# Designing a minibinder against a HicB antitoxin

The target is a toxin-antitoxin system HicB family antitoxin from Salinicoccus.

Target sequence: MKTIDEYMKFNYRMTVVPKKDFDASEYFVAYFEELEGLEGVGDTFLDAIEDLNVAKEIWFEKMIDNGFEISLPRNYEEQKPVKITYRIPVSLNREIEDYMKREGVSKNQAINLLVSQSLQKQKH

Starting minibinder, 91 residues: SEEELKRYAKRVRKLLPDGQARKLLGQYREGQITAEKLDAAIEAIEKALAELPPDADKDDPGFVEIVTPEGPPYNIIFLPPGAANVKVTVV

Modelled complex:
Amino acid sequence: MKTIDEYMKFNYRMTVVPKKDFDASEYFVAYFEELEGLEGVGDTFLDAIEDLNVAKEIWFEKMIDNGFEISLPRNYEEQKPVKITYRIPVSLNREIEDYMKREGVSKNQAINLLVSQSLQKQKH
Amino acid sequence: SEEELKRYAKRVRKLLPDGQARKLLGQYREGQITAEKLDAAIEAIEKALAELPPDADKDDPGFVEIVTPEGPPYNIIFLPPGAANVKVTVV
């Protein structure tokens, strides 16, 4: 069985929806589709999220303590790193290794950082 | 029924902040808990609030957990700070 710390690190997709009280006032409910019974409620978007975040750790603790099974995120397999094979030009590899030295990171980290930065600059 | 929901809302809103009241009442409205579970939860909340310790840590929130023996849904309803933590199991 996974620990509370492991579950807290998983990236569950949060959904927040508006609801109407029976007096027509608006409020918000925040939840994770995979985690039935865990929800946050508030007068604002942020209040609902905060209520959910505070409840989440307690909810995991009680589910584990009572021996209930906790669903993994729907995209759990998609959260694993993808392994690829790439043939890199020698000059580009040297530039990546220079970056590794400057930033104090592994080659894998360097490639991920550089690609992420380049992709962010391409967004409009 | 809507009349039953209004009667429960009156009781619950006297006990809980609006957000937590909406959480508990919403579960009933959506059919996720029965009237029997809701009655048991309200009684547990009333007891927990009446038994509030005088030296309770105001930074340590209390809560009611509402469960069935079979498992989910597993609901956490926060109480005002210092209230006891209470478990309600409904068959």
């Amino acid at each position: 069985m996974k620990t509370i710390d492991e579950y807290m690190k998983f990236n569950y997709r949060m959904t927040v929806v508006p609801k109407k009280d029976f007096d027509a006032s608006e409020y918000f409910v925040a939840y994770f589709e995979e985690l039935e019974g865990l929800e946050g409620v508030g007068d604002t978007f942020l209040d609902a999220i905060e209520d959910l975040n505070v409840a989440k750790e307690i909810w995991f603790e009680k589910m584990i303590d009572n021996g209930f099974e906790i669903s993994l995120p729907r995209n759990y397999e998609e959260q694993k790193p993808v392994k690829i094979t790439y043939r890199i030009p020698v000059s580009l590899n040297r530039e990546i290794e220079d970056y590794m030295k400057r930033e104090g990171v592994s080659k894998n980290q360097a490639i991920n950082l550089l690609v992420s930065q380049s992709l962010q600059k391409q967004k409009h | 029924s809507e009349e039953e929901l209004k009667r429960y809302a009156k009781r619950v809103r006297k006990l809980l902040p609006d957000g937590q009241a909406r959480k508990l009442l919403g579960q009933y409205r959506e059919g996720q808990i029965t009237a029997e579970k809701l009655d048991a939860a309200i009684e547990a909340i009333e007891k927990a609030l009446a038994e509030l310790p005088p030296d309770a840590d105001k930074d340590d929130p209390g809560f009611v957990e509402i469960v069935t023996p079979e498992g989910p849904p597993y609901n956490i309803i926060f109480l005002p700070p210092g209230a006891a933590n209470v478990k309600v199991t409904v068959v």

All structures and binding outcomes here are computed predictions, not measurements.

## Round 1

Is a binder with Arg22 to Trp and Glu65 to Gln worse at binding than the starting design? Yes, it is predicted to be far worse.

Binder Arg22, on helix 2, forms salt bridges with target Asp21 and Asp43, while Glu65, on strand 1, rests against target Lys62. Tryptophan cannot replace those salt bridges, a plausible cause, though the variant has no reliable modeled placement to inspect. The starting design stays.

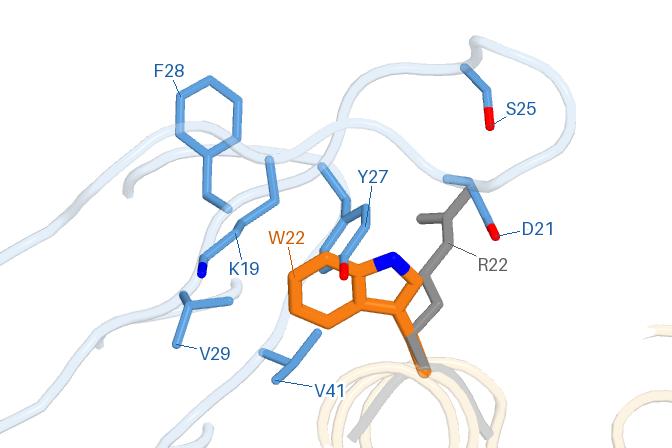
Arg22 to Trp overlaid on the earlier pose, with the old side chain gray, the new one orange and target residues, including Asp21, Ser25 and Tyr27, blue. Here and below, any dashes link polar atoms that lie close in one sampled model; a bond that most other predictions lack is treated as absent in the text.

## Round 2

Do Pro72 to Arg and Ala84 to Pro undermine what the starting design does well? No, they build on it, improving predicted binding.

Both binder positions lie in loops. Pro72 only grazes the target, whereas arginine's long side chain reaches across target Met63 and Phe68. Nearby, binder Pro73 gains a backbone hydrogen bond to target Trp59, and binder Tyr74 trades target Lys62, Met63 and Asn66 for Glu36. Position 84 makes no lasting contact, so Arg72 is the likelier contributor, though it is not tested alone. Both mutations carry forward.

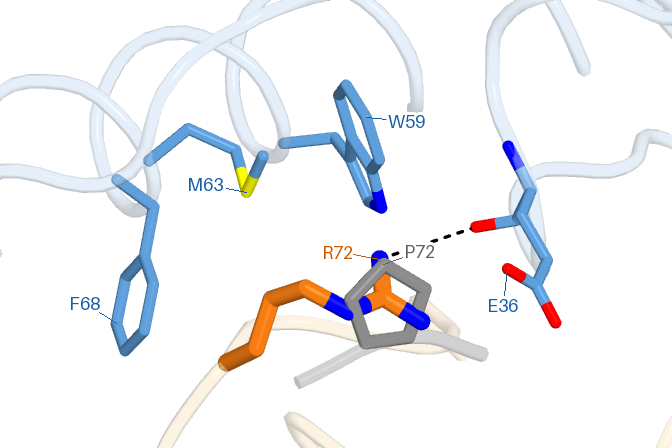
Pro72 to Arg near target Glu36, Trp59, Met63 and Phe68, with the old binder overlaid on the new pose.

## Round 3

Do Arg22 to Gly and Phe78 to Ile increase binding, decrease it or leave it unchanged? Predicted binding decreases sharply from the best design so far, and no convincing complex forms.

Glycine removes binder Arg22's salt bridges and may loosen helix 2. On strand 2, binder Phe78 covers target Val54, Ala55 and Ile58, a hydrophobic patch that the smaller isoleucine may fill poorly.

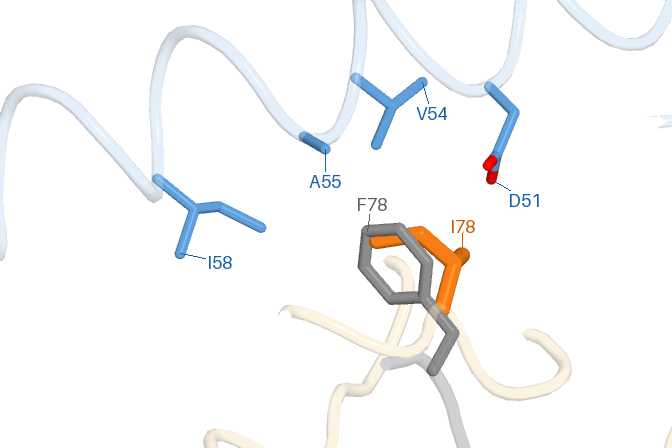
Phe78 to Ile beside target Val54, Ala55 and Ile58.

## Round 4

Do Arg72 to Lys and Tyr74 to Leu make the association less stable? Yes, the modeled association weakens.

Binder Lys72 still lies against target Met63 and Phe68. The larger change is on strand 2, where binder Tyr74 contacts target Glu36 and Gly37 and pairs backbone to backbone with Leu38. Leucine merely brushes Gly37, suggesting that lost strand pairing contributes.

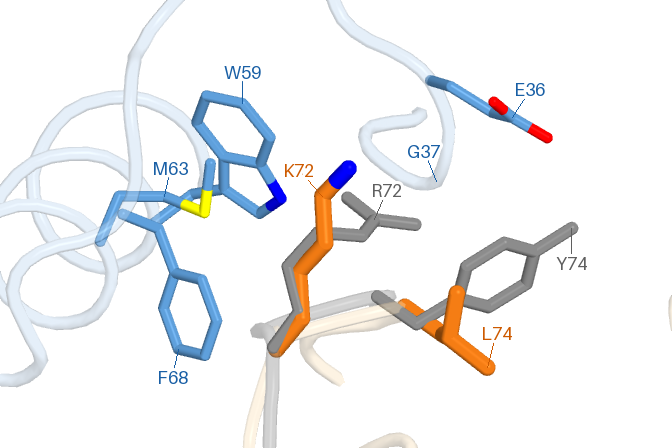
Arg72 to Lys and Tyr74 to Leu with target Glu36, Gly37, Met63 and Phe68.

## Round 5

Might a variant with Lys58 to Asp and Phe63 to Leu bind more poorly? No, it is expected to bind better.

On strand 1, binder Leu63 keeps phenylalanine's contact with target Ile58 but gives up target Lys62, which now forms a salt bridge with binder Glu65. Perhaps the smaller side chain frees that lysine. Binder Asn75 also gains a hydrogen bond to the target's Glu39 backbone, although polar contacts with target Lys19, Lys20 and Ser25 disappear. Binder loop position 58 has no stable contact either way. Both mutations are kept.

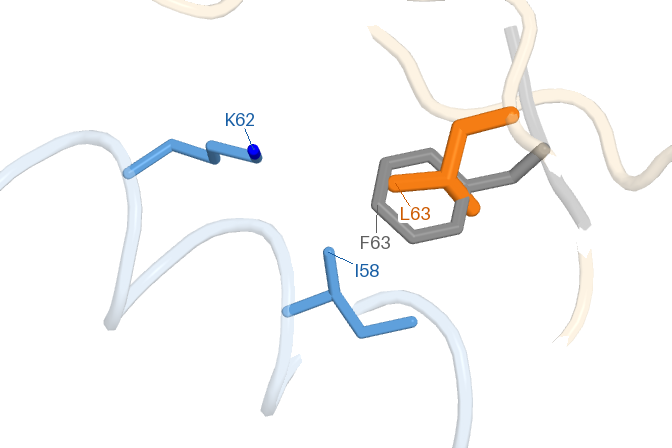
Phe63 to Leu beside target Ile58 and Lys62.

## Round 6

Do Lys23 to Ala and Glu65 to Pro improve binding? No, predicted binding is far worse, with no dependable pose.

Binder Lys23, on helix 2, stretches along target Glu39, Gly40 and Val41 and pairs with Asp51. Alanine lacks both the reach and the charge. Proline removes binder Glu65's salt bridge to target Lys62 and may distort strand 1.

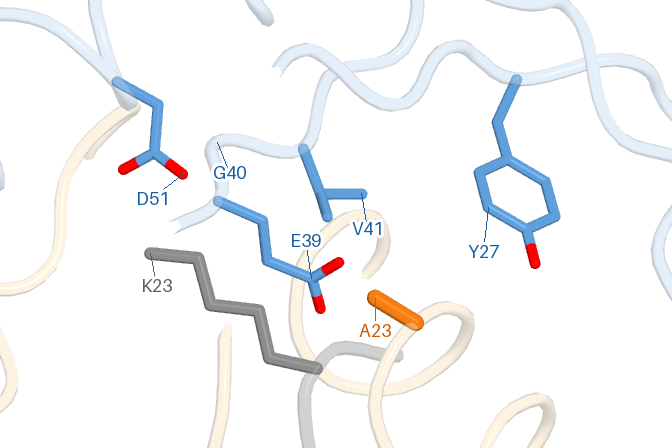
Lys23 to Ala overlaid on the earlier pose, near target Glu39, Val41 and Asp51.

## Round 7

Is a variant with Arg22 to Ser and Pro73 to Lys worse than the best design so far? Yes, its computed binding is much worse, and its position is uncertain.

Serine cannot supply binder Arg22's charge. Binder Pro73 nestles among target Trp59, Lys62, Met63 and Phe68, a largely hydrophobic site that probably suits a compact ring better than a flexible, charged lysine.

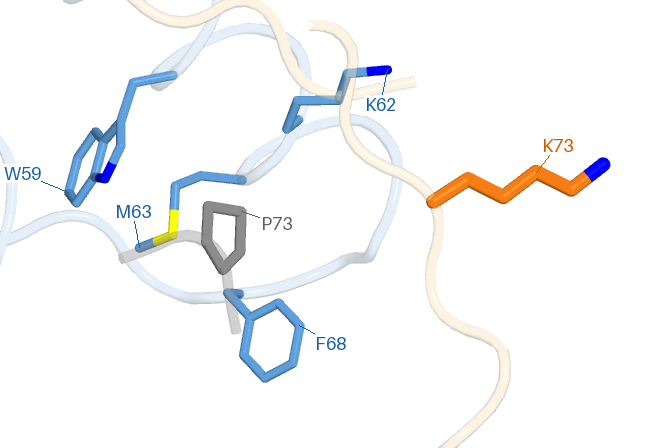
Pro73 to Lys overlaid on the earlier pose, among target Trp59, Lys62, Met63 and Phe68.

## Round 8

Do Leu5 to Ile and Asn75 to Asp undermine the best design so far? Yes, severely, according to the prediction, which finds no clear binding arrangement.

Binder Leu5, on helix 1, touches target Phe22, and isoleucine's different branching may fit less well. On strand 2, binder Asn75 hydrogen bonds to the backbone of target Glu39. Aspartate would replace a hydrogen bond donor with a negative charge beside that acidic residue.

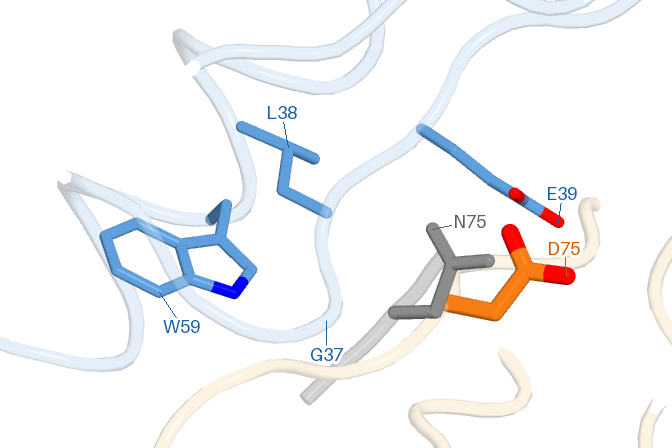
Asn75 to Asp overlaid on the earlier pose, near target Gly37, Leu38 and Glu39.

## Round 9

Does binding rise, fall or hold with Gln20 to Phe and Pro73 to Trp? It is predicted to fall steeply.

Binder Gln20, on helix 2, hydrogen bonds to target Asp51, which phenylalanine's side chain cannot do. Tryptophan may also overcrowd binder Pro73's site against target Trp59. Without a trustworthy pose, both explanations remain inferences.

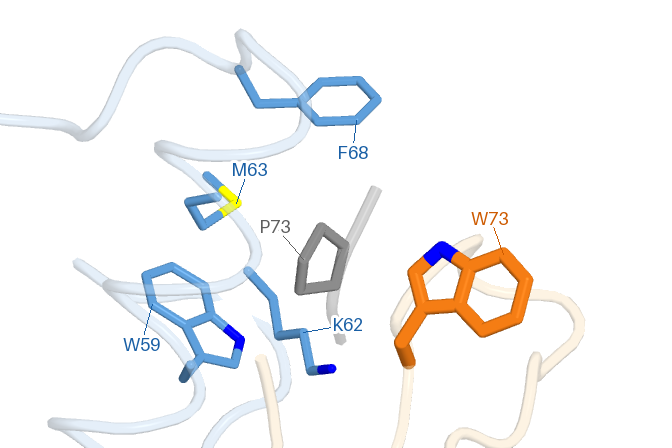
Pro73 to Trp overlaid on the earlier pose, among target Trp59, Lys62, Met63 and Phe68.

## Round 10

Do Arg72 to Leu and Pro73 to Ile destabilize the association? Yes, it is predicted to be far less stable, with no well-defined complex.

In the best design so far, binder Arg72 forms a salt bridge with target Glu36 besides touching Met63 and Phe68. Leucine forfeits that charge, and isoleucine lacks the proline ring that probably shapes this loop. Hydrophobicity alone seems insufficient.

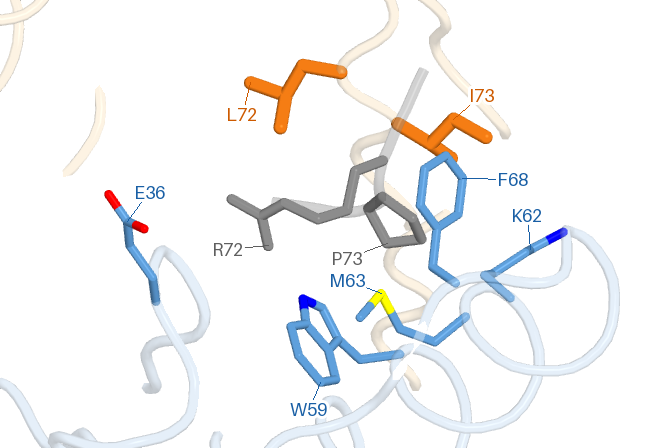
Arg72 to Leu and Pro73 to Ile overlaid on the earlier pose, near target Glu36, Trp59, Met63 and Phe68.

## Round 11

Should we expect poorer binding from Gln20 to Lys and Asn75 to Gly? Yes, far poorer binding is predicted, and the binder cannot be placed reliably.

Lysine could in principle pair with target Asp51, binder Gln20's partner, but binder Lys23 already does so. Glycine removes the side chain that binder Asn75 sets against target Gly37 and Glu39, and may make strand 2 too flexible.

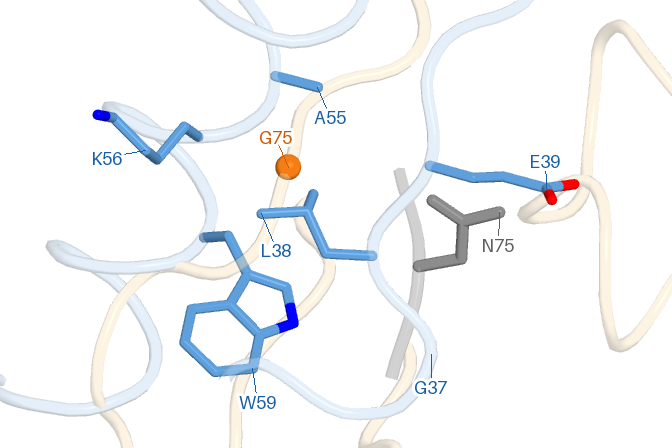
Asn75 to Gly overlaid on the earlier pose, near target Gly37, Leu38 and Glu39.

## Round 12

Do Arg22 to Leu and Gly71 to Ile help binding? No, modeled binding is much worse, leaving the pose unresolved.

Leucine might preserve binder Arg22's packing against target Tyr27 and Val41, but not its salt bridges. Binder Gly71 only skims target Phe68, though its loop may need a bend that isoleucine resists.

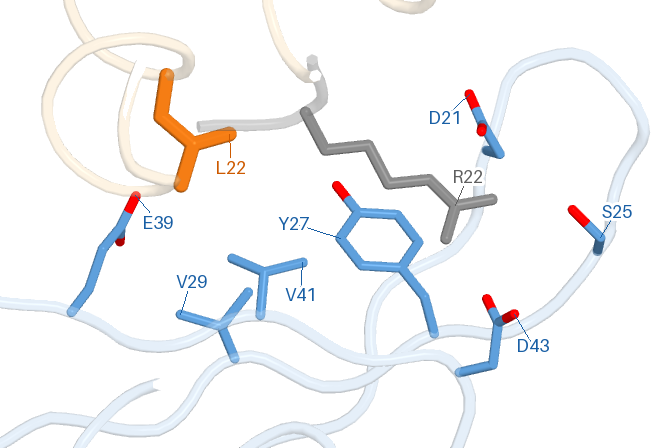
Arg22 to Leu overlaid on the earlier pose, near target Asp21, Tyr27, Val41 and Asp43.

## Round 13

Is binding worse with Lys23 to Arg and Gly71 to Phe? Yes, far worse in the prediction, which yields no credible placement.

Arginine keeps the charge that binder Lys23 offers target Asp51, but its broader tip may fit poorly along target Glu39 to Val41. Alternatively, replacing binder Gly71 may disrupt the loop.

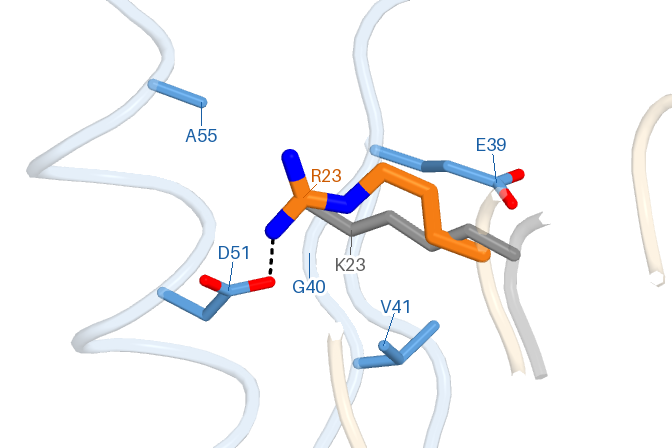
Lys23 to Arg beside target Glu39, Gly40, Val41 and Asp51.

## Round 14

Do Arg22 to Asn and Glu65 to Trp undercut the existing interface? Yes, predicted binding suffers greatly, and no clear pose emerges.

Both replacements are neutral, so binder position 22 can no longer form salt bridges with target Asp21 and Asp43, nor position 65 with target Lys62. Either loss could matter.

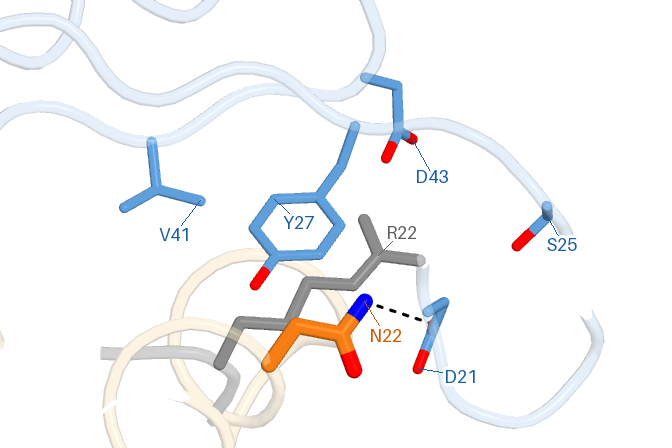
Arg22 to Asn beside target Asp21, Tyr27 and Asp43.

## Round 15

Is binding increased, decreased or unchanged by Gln27 to Met and Asp59 to Tyr? Predicted binding is increased.

Neither binder position, 27 on helix 2 or 59 in a loop, holds a persistent target contact just before or after the change. Elsewhere, binder Asn75 shifts its hydrogen bond from target Glu39's backbone to its side chain, binder Ile76 loses target Ile58, and binder Asp18 approaches the like-charged target Asp43. These contacts do not explain the gain. Both mutations carry forward.

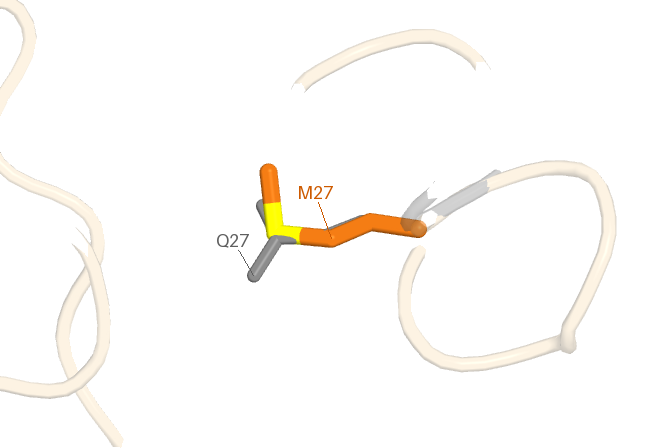
Gln27 to Met, with no target residue near enough to draw.

## Round 16

Do Tyr74 to Arg and Phe78 to Leu make the complex less stable? Yes, its computed stability drops.

Binder Arg74 preserves the backbone hydrogen bonds to target Leu38 and Trp59 but loses tyrosine's packing against Glu36, and binder Arg72 loses its salt bridge there too. Binder Leu78 touches target Val54 but no longer Ala55 or Ile58. These losses apparently outweigh new contacts from binder Asn75 and Ile76.

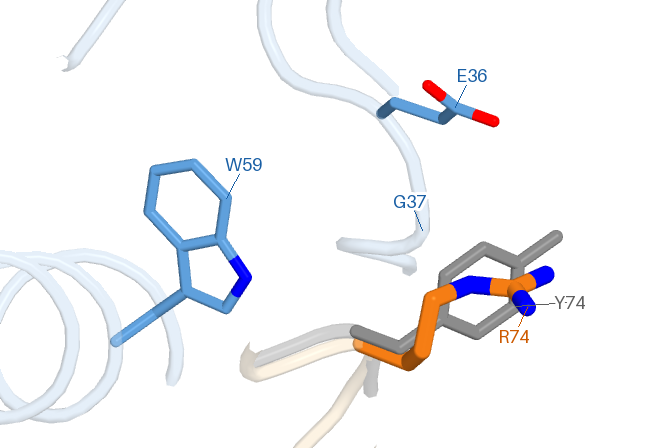
Tyr74 to Arg beside target Glu36, Gly37 and Trp59.

## What this target wants

The best design overall comes from round 15 and is predicted to bind far better than the start, with a confidently modeled interface. It carries Gln27 to Met, Lys58 to Asp, Asp59 to Tyr, Phe63 to Leu, Pro72 to Arg and Ala84 to Pro.

Final sequence: SEEELKRYAKRVRKLLPDGQARKLLGMYREGQITAEKLDAAIEAIEKALAELPPDADDYDPGLVEIVTPEGRPYNIIFLPPGAPNVKVTVV

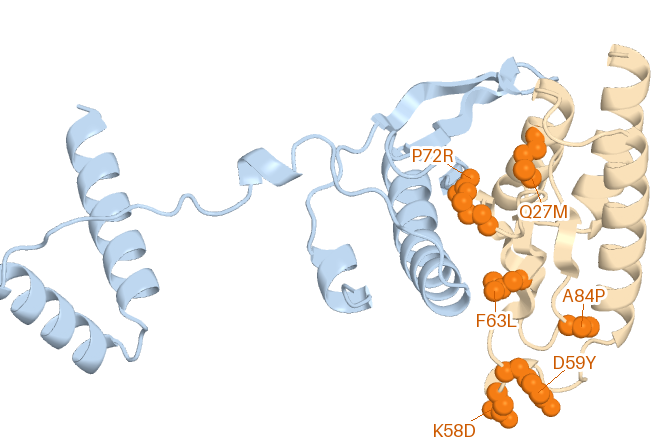
The final complex, with the target pale blue, the binder pale orange and side chains that differ from the start as orange spheres.

Because the mutations come in pairs, individual roles are inferred. On binder helix 2, the predictions favor side chains that complement the target's acids: Arg22 for Asp21 and Asp43, and Lys23 and Gln20 for Asp51. Against the target's hydrophobic surface from Val54 to Phe68, they favor binder Leu63, a long, charged Arg72, a compact Pro73 and an aromatic Phe78. Binder Tyr74 and Asn75 hold the target's Glu36 to Glu39 loop, while acidic Glu65 pairs with target Lys62.

The predictions argue against neutralizing those salt bridges, replacing binder Pro73, adding bulk at Gly71, giving up the rings at 74 and 78, or putting aspartate or glycine at 75.